Designing a minibinder for a DRTGG domain

This site on a DRTGG domain-containing protein from a Clostridiaceae bacterium mixes greasy side chains with hydroxyls and charges on a mostly helical surface. A binder has to cover the hydrophobic groups while compensating any polar group it strips of water. Here the candidate is a helical protein of 81 residues.

Target sequence: MAYQINHPLKVEEVISALSLNLITDIYDNREVSTGYCCDMLSWVISKLEATACWFTILNSLNVIAVATLSDCPMVVITECEGQIDPNVIVKAKEERVVICSTPMNSFMAACALHNLFNSSSED

Starting binder: SMIRLMERIIEIARRSPGSIRTAGAAMKTLLERLAEERGIDYSEEVEEIEEAVREGDVEEFERLIREVIEMVEEEEEEEAQ

The two are predicted to dock like this:
């Protein structure tokens, strides 16, 4: 069954609403219309969609390679307070991969994104 | 499909200096997935890919990936028969 949302979000909106720690640049502020939670890269590489916010506890260079191939709009490194290997950050910027971090675990982060997808626009 | 992913890996390798390392890491991960699906040992292909990446040899990198594409195409044809 396909995942249903009320409205897509921009990367900037996801970062603000979930209070994510932005590690890179937002670049093109791309559209996000789903989420994906998985930490097994050989599985992720065949499944990750170009519209998905990818939640993962992994913070290695291989995350950047998979995100680059999938062309996903953003990666959120979960259970992470922002301490990321500088080499990973450099590569992410070179490949223009949006990296954020959050202390939330992947379940809590995904639930927050789900609620945001299905919220009403209110001030 | 896996073939479309491999074609994108070739494209990534040509983007800029250093992109071959990103493409190489993606290809190694994809070969791990293919090995899991097919029960085939791709260790020789991984070694050749790693060497092309170390040398920055994008043309050899592409040639090696196209050999894997041919292997996958042959398997898909056999499954369709």
């Amino acid at each position: 069954m396909a995942y249903q949302i009320n409205h897509p979000l921009k990367v900037e909106e996801v970062i603000s609403a979930l209070s994510l720690n932005l590690i890179t640049d937002i670049y093109d502020n791309r559209e996000v219309s789903t989420g994906y939670c998985c930490d097994m890269l050989s599985w992720v590489i065949s499944k990750l969609e170009a519209t998905a916010c990818w939640f993962t506890i992994l913070n290695s260079l291989n995350v950047i390679a998979v995100a680059t191939l999938s062309d996903c709009p953003m990666v959120v490194i979960t259970e992470c307070e922002g301490q990321i290997d500088p080499n990973v950050i450099v590569k992410a910027k070179e490949e223009r991969v949006v990296i954020c971090s959050t202390p939330m675990n992947s379940f809590m982060a995904a639930c927050a994104l789900h609620n945001l997808f299905n919220s009403s626009s209110e001030d | 499909s896996m073939i479309r992913l491999m074609e994108r890996i070739i494209e990534i390798a040509r983007r800029s200096p250093g992109s071959i390392r990103t493409a190489g890491a993606a290809m190694k991960t994809l070969l791990e997935r293919l090995a899991e699906e097919r029960g085939i040992d791709y260790s020789e292909e991984v070694e050749e890919i790693e060497e092309a990446v170390r040398e920055g040899d994008v043309e050899e990198f592409e040639r090696l990936i196209r050999e894997v594409i041919e292997m996958v195409e042959e398997e898909e044809e056999e499954e369709a028969q």

All structures and binding effects here are computed from modelled interfaces, not measured. Mutations are always in the binder, and the starting sequence is the current lead until something outperforms it.

Scoring arginine 8 to phenylalanine with threonine 22 to tryptophan suggests far poorer binding. In the lead, Arg8 on the first helix hydrogen-bonds to the backbone of target Leu69, and Thr22 on the second bonds to target Glu95. The variant has no reliable pose, so lost bonds and excess bulk are only plausible causes.

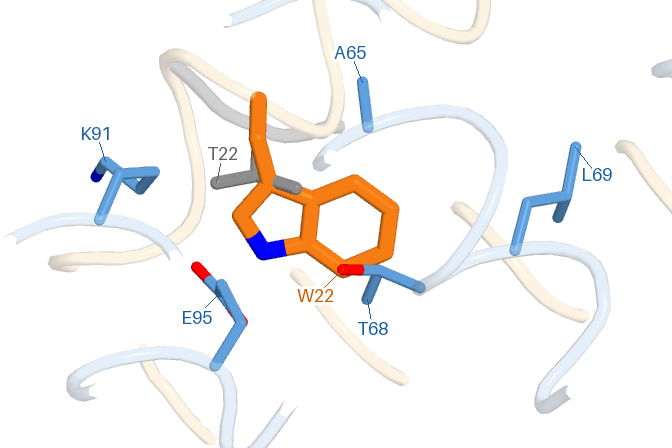
Threonine 22 to tryptophan, laid onto the earlier pose near target Ala65, Thr68 and Glu95, with the old side chain gray, the new orange and target residues blue. Here and below, any dashes link polar atoms that lie close in one sampled model; a bond that most other predictions lack is treated as absent in the text.

With lysine replacing leucine 5, plus alanine 25 to leucine, arginine 33 to alanine and glutamate 36 to arginine, predicted affinity increases. Lys5 trades packing on target Leu69 for a hydrogen bond to the backbone of target Ile45. Leu25 rests against target Leu61, Asn62 and Ala65, which alanine hardly reaches. Ala33 gives up target Trp43, while Arg36 meets it and target Met40 and adds a backbone bond to target Ser42. All four carry forward, sharing the credit.

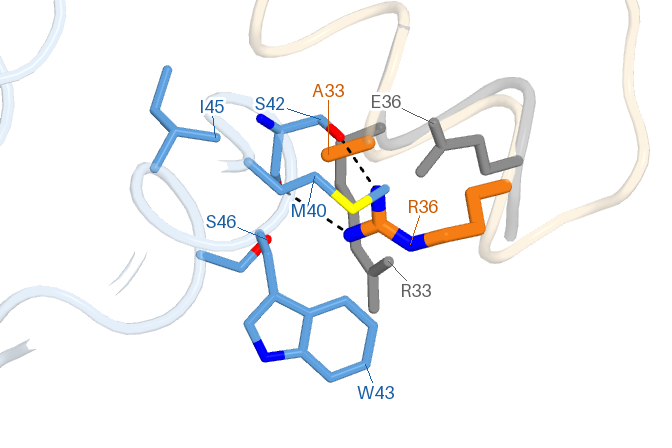
Arginine 33 to alanine and glutamate 36 to arginine near target Met40, Ser42 and Trp43.

Per the model, binding after lysine 5 to tyrosine moves downward from the current lead. The ring lies on target Leu69, but apparently does not repay the lost bond to target Ile45.

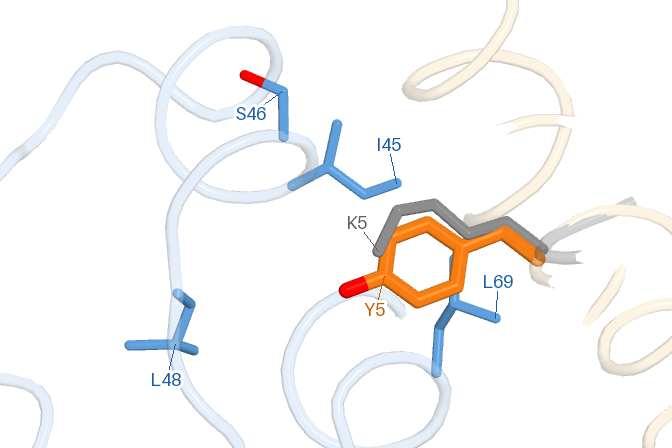
Lysine 5 to tyrosine near target Ile45 and Leu69.

Scoring serine 19 to lysine, leucine 25 to tyrosine, leucine 30 to phenylalanine and glutamate 37 to aspartate suggests much weaker binding. The lead's Leu30 touches target Ile45, and aromatic rings there and at 25 may crowd the interface, though no dependable pose confirms this.

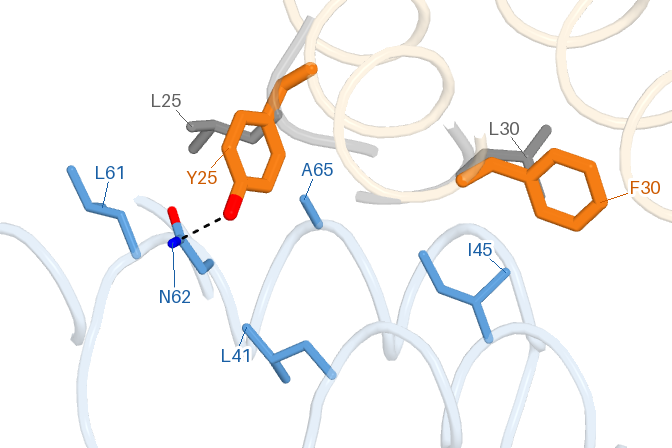
Leucine 25 to tyrosine and leucine 30 to phenylalanine near target Ile45, Leu61 and Asn62.

If leucine 25 goes to alanine and glutamate 37 to serine, affinity is expected to decrease. Ala25 only grazes target Asn62 and Ala65. Since Glu37 has just a faint contact with target Ser46 to lose, the missing leucine is the likelier cause.

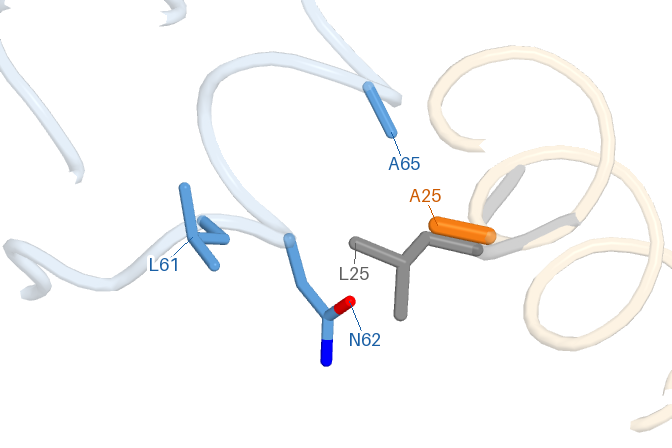
Leucine 25 to alanine near target Leu61, Asn62 and Ala65.

Modelled binding after serine 19 to glutamate moves sharply downward. Serine only brushes target Glu95. Glutamate gains a salt bridge to target Lys91 but sits near target Glu94 and Glu95, and repulsion may outweigh the gain. Elsewhere, binder Ile12 loses its packing and Lys5 its hydrogen bond.

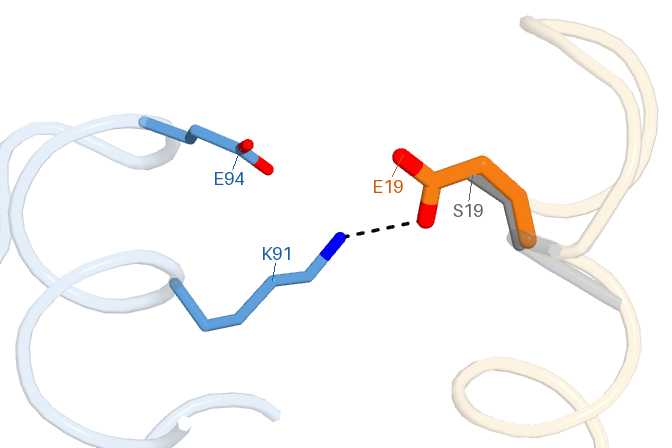
Serine 19 to glutamate near target Lys91 and Glu94, with the old binder laid onto the new pose.

Scoring valine 46 to threonine suggests essentially unchanged binding. Neither side chain makes lasting contact with the target from this third-helix position, and the lead keeps valine.

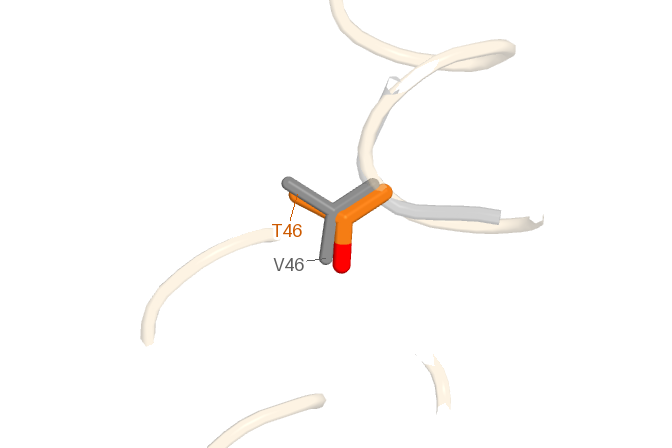
Valine 46 to threonine, with no target residue close enough to draw.

Given lysine 5 to tyrosine, isoleucine 9 to leucine, serine 19 to threonine and arginine 36 to isoleucine, predicted affinity decreases greatly. No trustworthy pose emerges. Tyr5 is already unfavorable alone, and an isoleucine side chain cannot make the bonds from Arg36 to target Ser42.

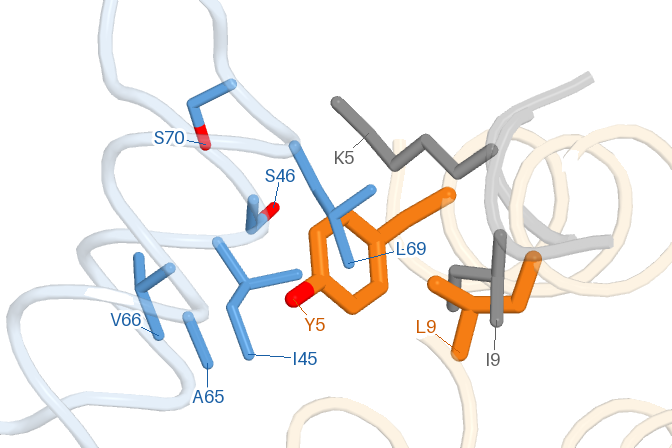
Lysine 5 to tyrosine and isoleucine 9 to leucine near target Ile45 and Leu69.

Per the model, binding after glycine 18 to asparagine and arginine 36 to lysine moves little either way, so the lead stands. Residue 18 bonds to target Lys91 through its backbone, which asparagine preserves. Lys36 has less packing but still bonds to target Ser42, perhaps the more important interaction.

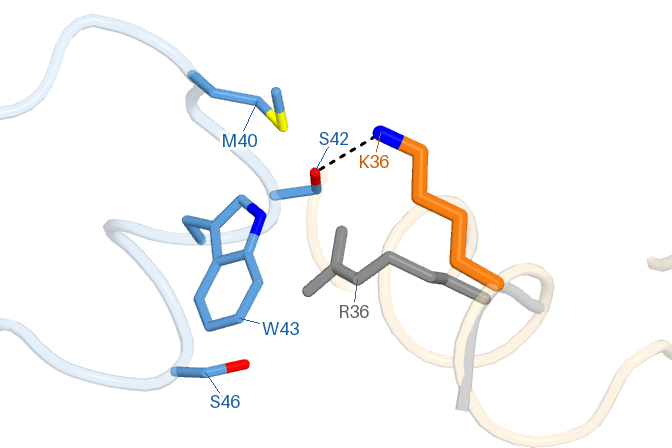
Arginine 36 to lysine near target Met40, Ser42 and Trp43.

Scoring lysine 5 to methionine, with arginine 21, threonine 22 and alanine 33 all to tyrosine, suggests far poorer binding. Tyr22 makes new hydrogen bonds to target Ile64, Ala65 and Thr68, and Tyr33 adds packing. Yet the bonds to target Ile45, Lys91 and Glu95 disappear, and binder Ile12 leaves target Leu69. The rings may gain their contacts by displacing better ones.

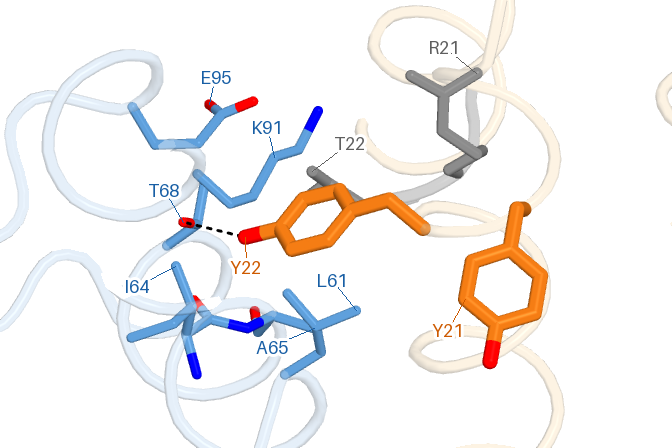
Threonine 22 and arginine 21 to tyrosine near target Leu61, Ile64, Ala65 and Thr68.

In the event of leucine 25 to tyrosine and alanine 26 to glycine, affinity is predicted to fall steeply. Tyr25 exchanges target Leu61 and Ala65 for Leu41, while Gly26 loses alanine's fit against target Ala65 and Leu69 and may loosen the helix. Binder Lys5 and Arg8 also lose their bonds to the target backbone.

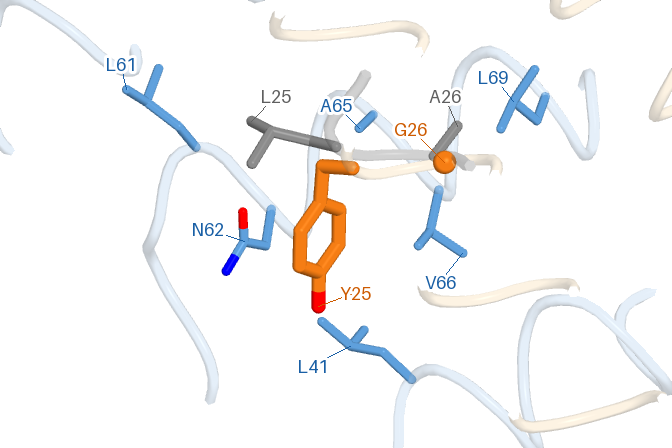
Leucine 25 to tyrosine and alanine 26 to glycine near target Leu41, Asn62, Ala65 and Leu69.

Computed binding after serine 19 to tyrosine and alanine 33 to isoleucine moves far downward. Both enlarge small residues, beside target Glu95 and Ser42 respectively, but without a credible pose the contacts cannot explain the result.

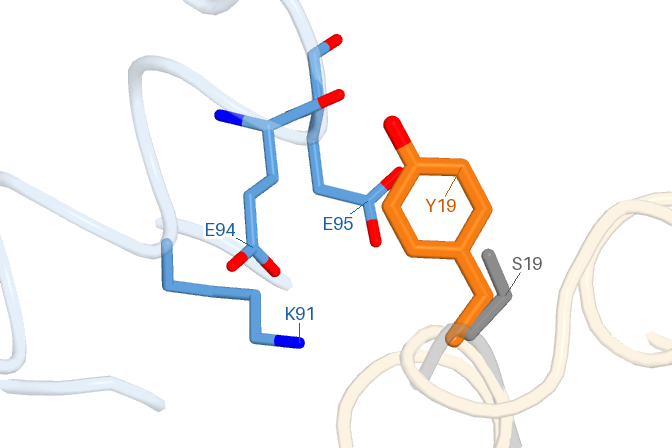
Serine 19 to tyrosine, laid onto the earlier pose near target Lys91, Glu94 and Glu95.

Scoring arginine 21 to valine suggests better binding. Arginine holds a positive charge near target Lys91, whereas neutral valine scarcely touches it. The gain probably comes from relieving repulsion, and Val21 joins the current lead.

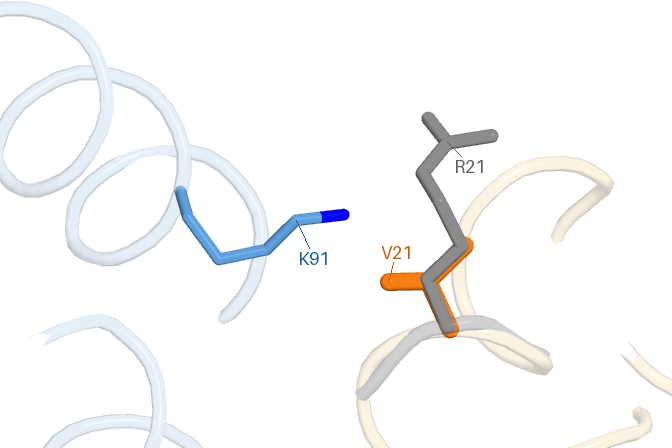
Arginine 21 to valine near target Lys91.

With arginine 8 to glutamine, isoleucine 12 to threonine, serine 19 to glutamine and alanine 26 to serine, expected affinity drops heavily. The pose is uncertain, but the lead's Ile12 and Ala26 both cover target Leu69, where hydroxyls are likely poor substitutes.

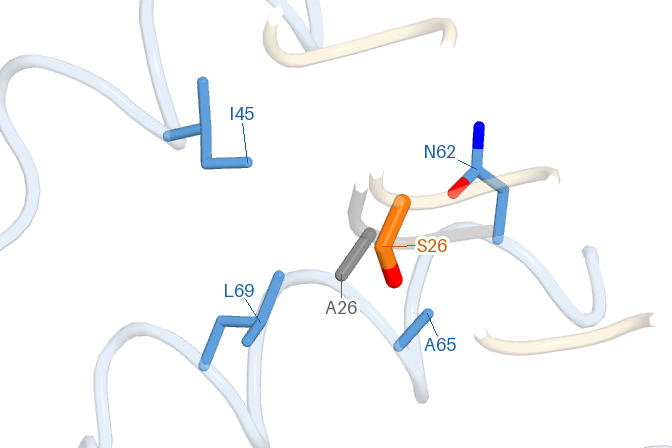
Alanine 26 to serine near target Ala65 and Leu69.

Per the model, binding after arginine 8 to lysine and threonine 29 to isoleucine moves upward, and both carry forward. Lys8 keeps arginine's contacts with target Leu69. Thr29 touches target Leu41 and Ile45, and Ile29 extends this to Ser42, Asn62 and Val66. Binder Ser19 also gains a bond to target Glu95. Fuller hydrophobic packing is a likely explanation, though neither mutation is tested alone.

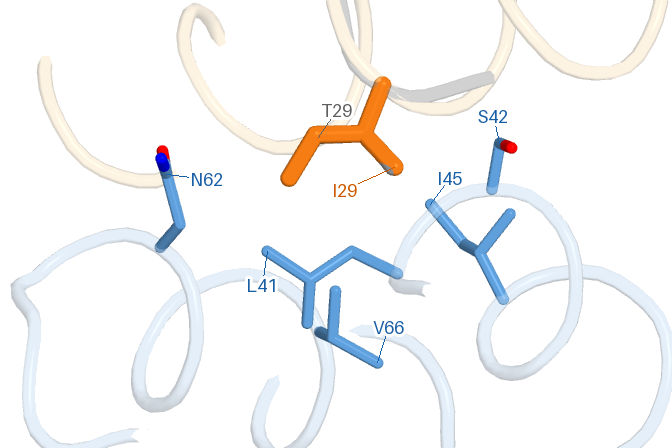
Threonine 29 to isoleucine near target Leu41, Ile45 and Val66.

Scoring isoleucine 9 to tyrosine, isoleucine 12 to threonine, leucine 25 to valine and arginine 36 to proline suggests much poorer binding. The model cannot place this design reliably. It alters three hydrophobic contact residues, and proline removes the side chain that bonds to target Ser42 and may distort the helix.

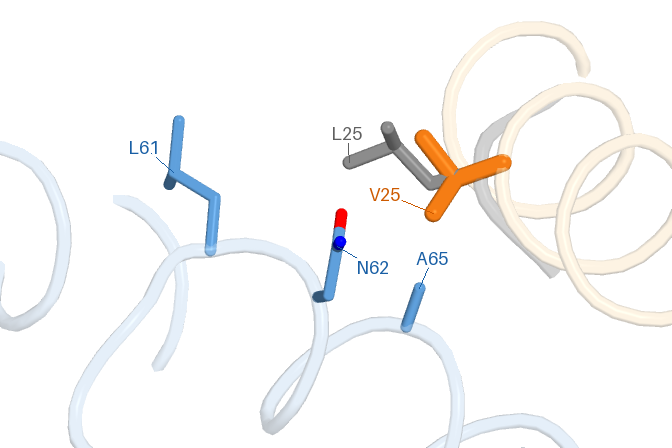
Leucine 25 to valine near target Leu61, Asn62 and Ala65.

The best design carries Lys5, Lys8, Val21, Leu25, Ile29, Ala33 and Arg36. Its interface is confidently modelled, and it is predicted to bind far better than the start.

Final binder: SMIRKMEKIIEIARRSPGSIVTAGLAMKILLEALARERGIDYSEEVEEIEEAVREGDVEEFERLIREVIEMVEEEEEEEAQ

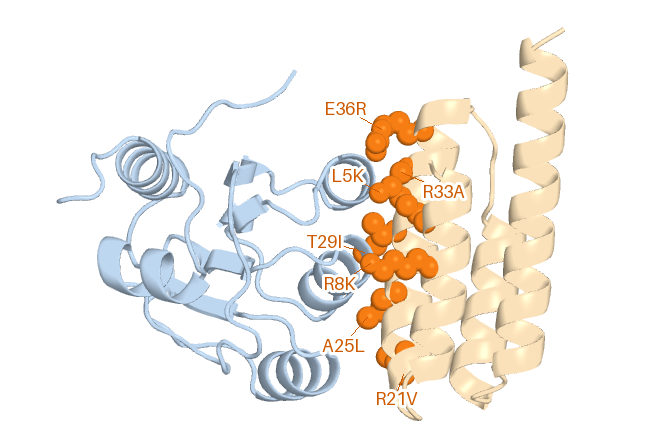
The final complex, with the target pale blue, the binder pale orange and side chains that differ from the start as orange spheres.

The predictions favor an aliphatic center: binder Leu25 against target Leu61 and Ala65, binder Ile29 and Leu30 around target Ile45, and binder Ile9, Ile12 and the small Ala26 around target Leu69. Around it they favor hydrogen bonds, from lysines at 5 and 8 to the target backbone, from Ser19 and Thr22 to target Glu95, and from arginine or lysine at 36 to target Ser42.

They disfavor like charges near the target's own, namely arginine at 21 and glutamate at 19, as well as tyrosine at 5. Aromatic rings at 22 or 25 and polar residues at 12 or 26 also look best avoided, although that evidence comes only from designs with several mutations.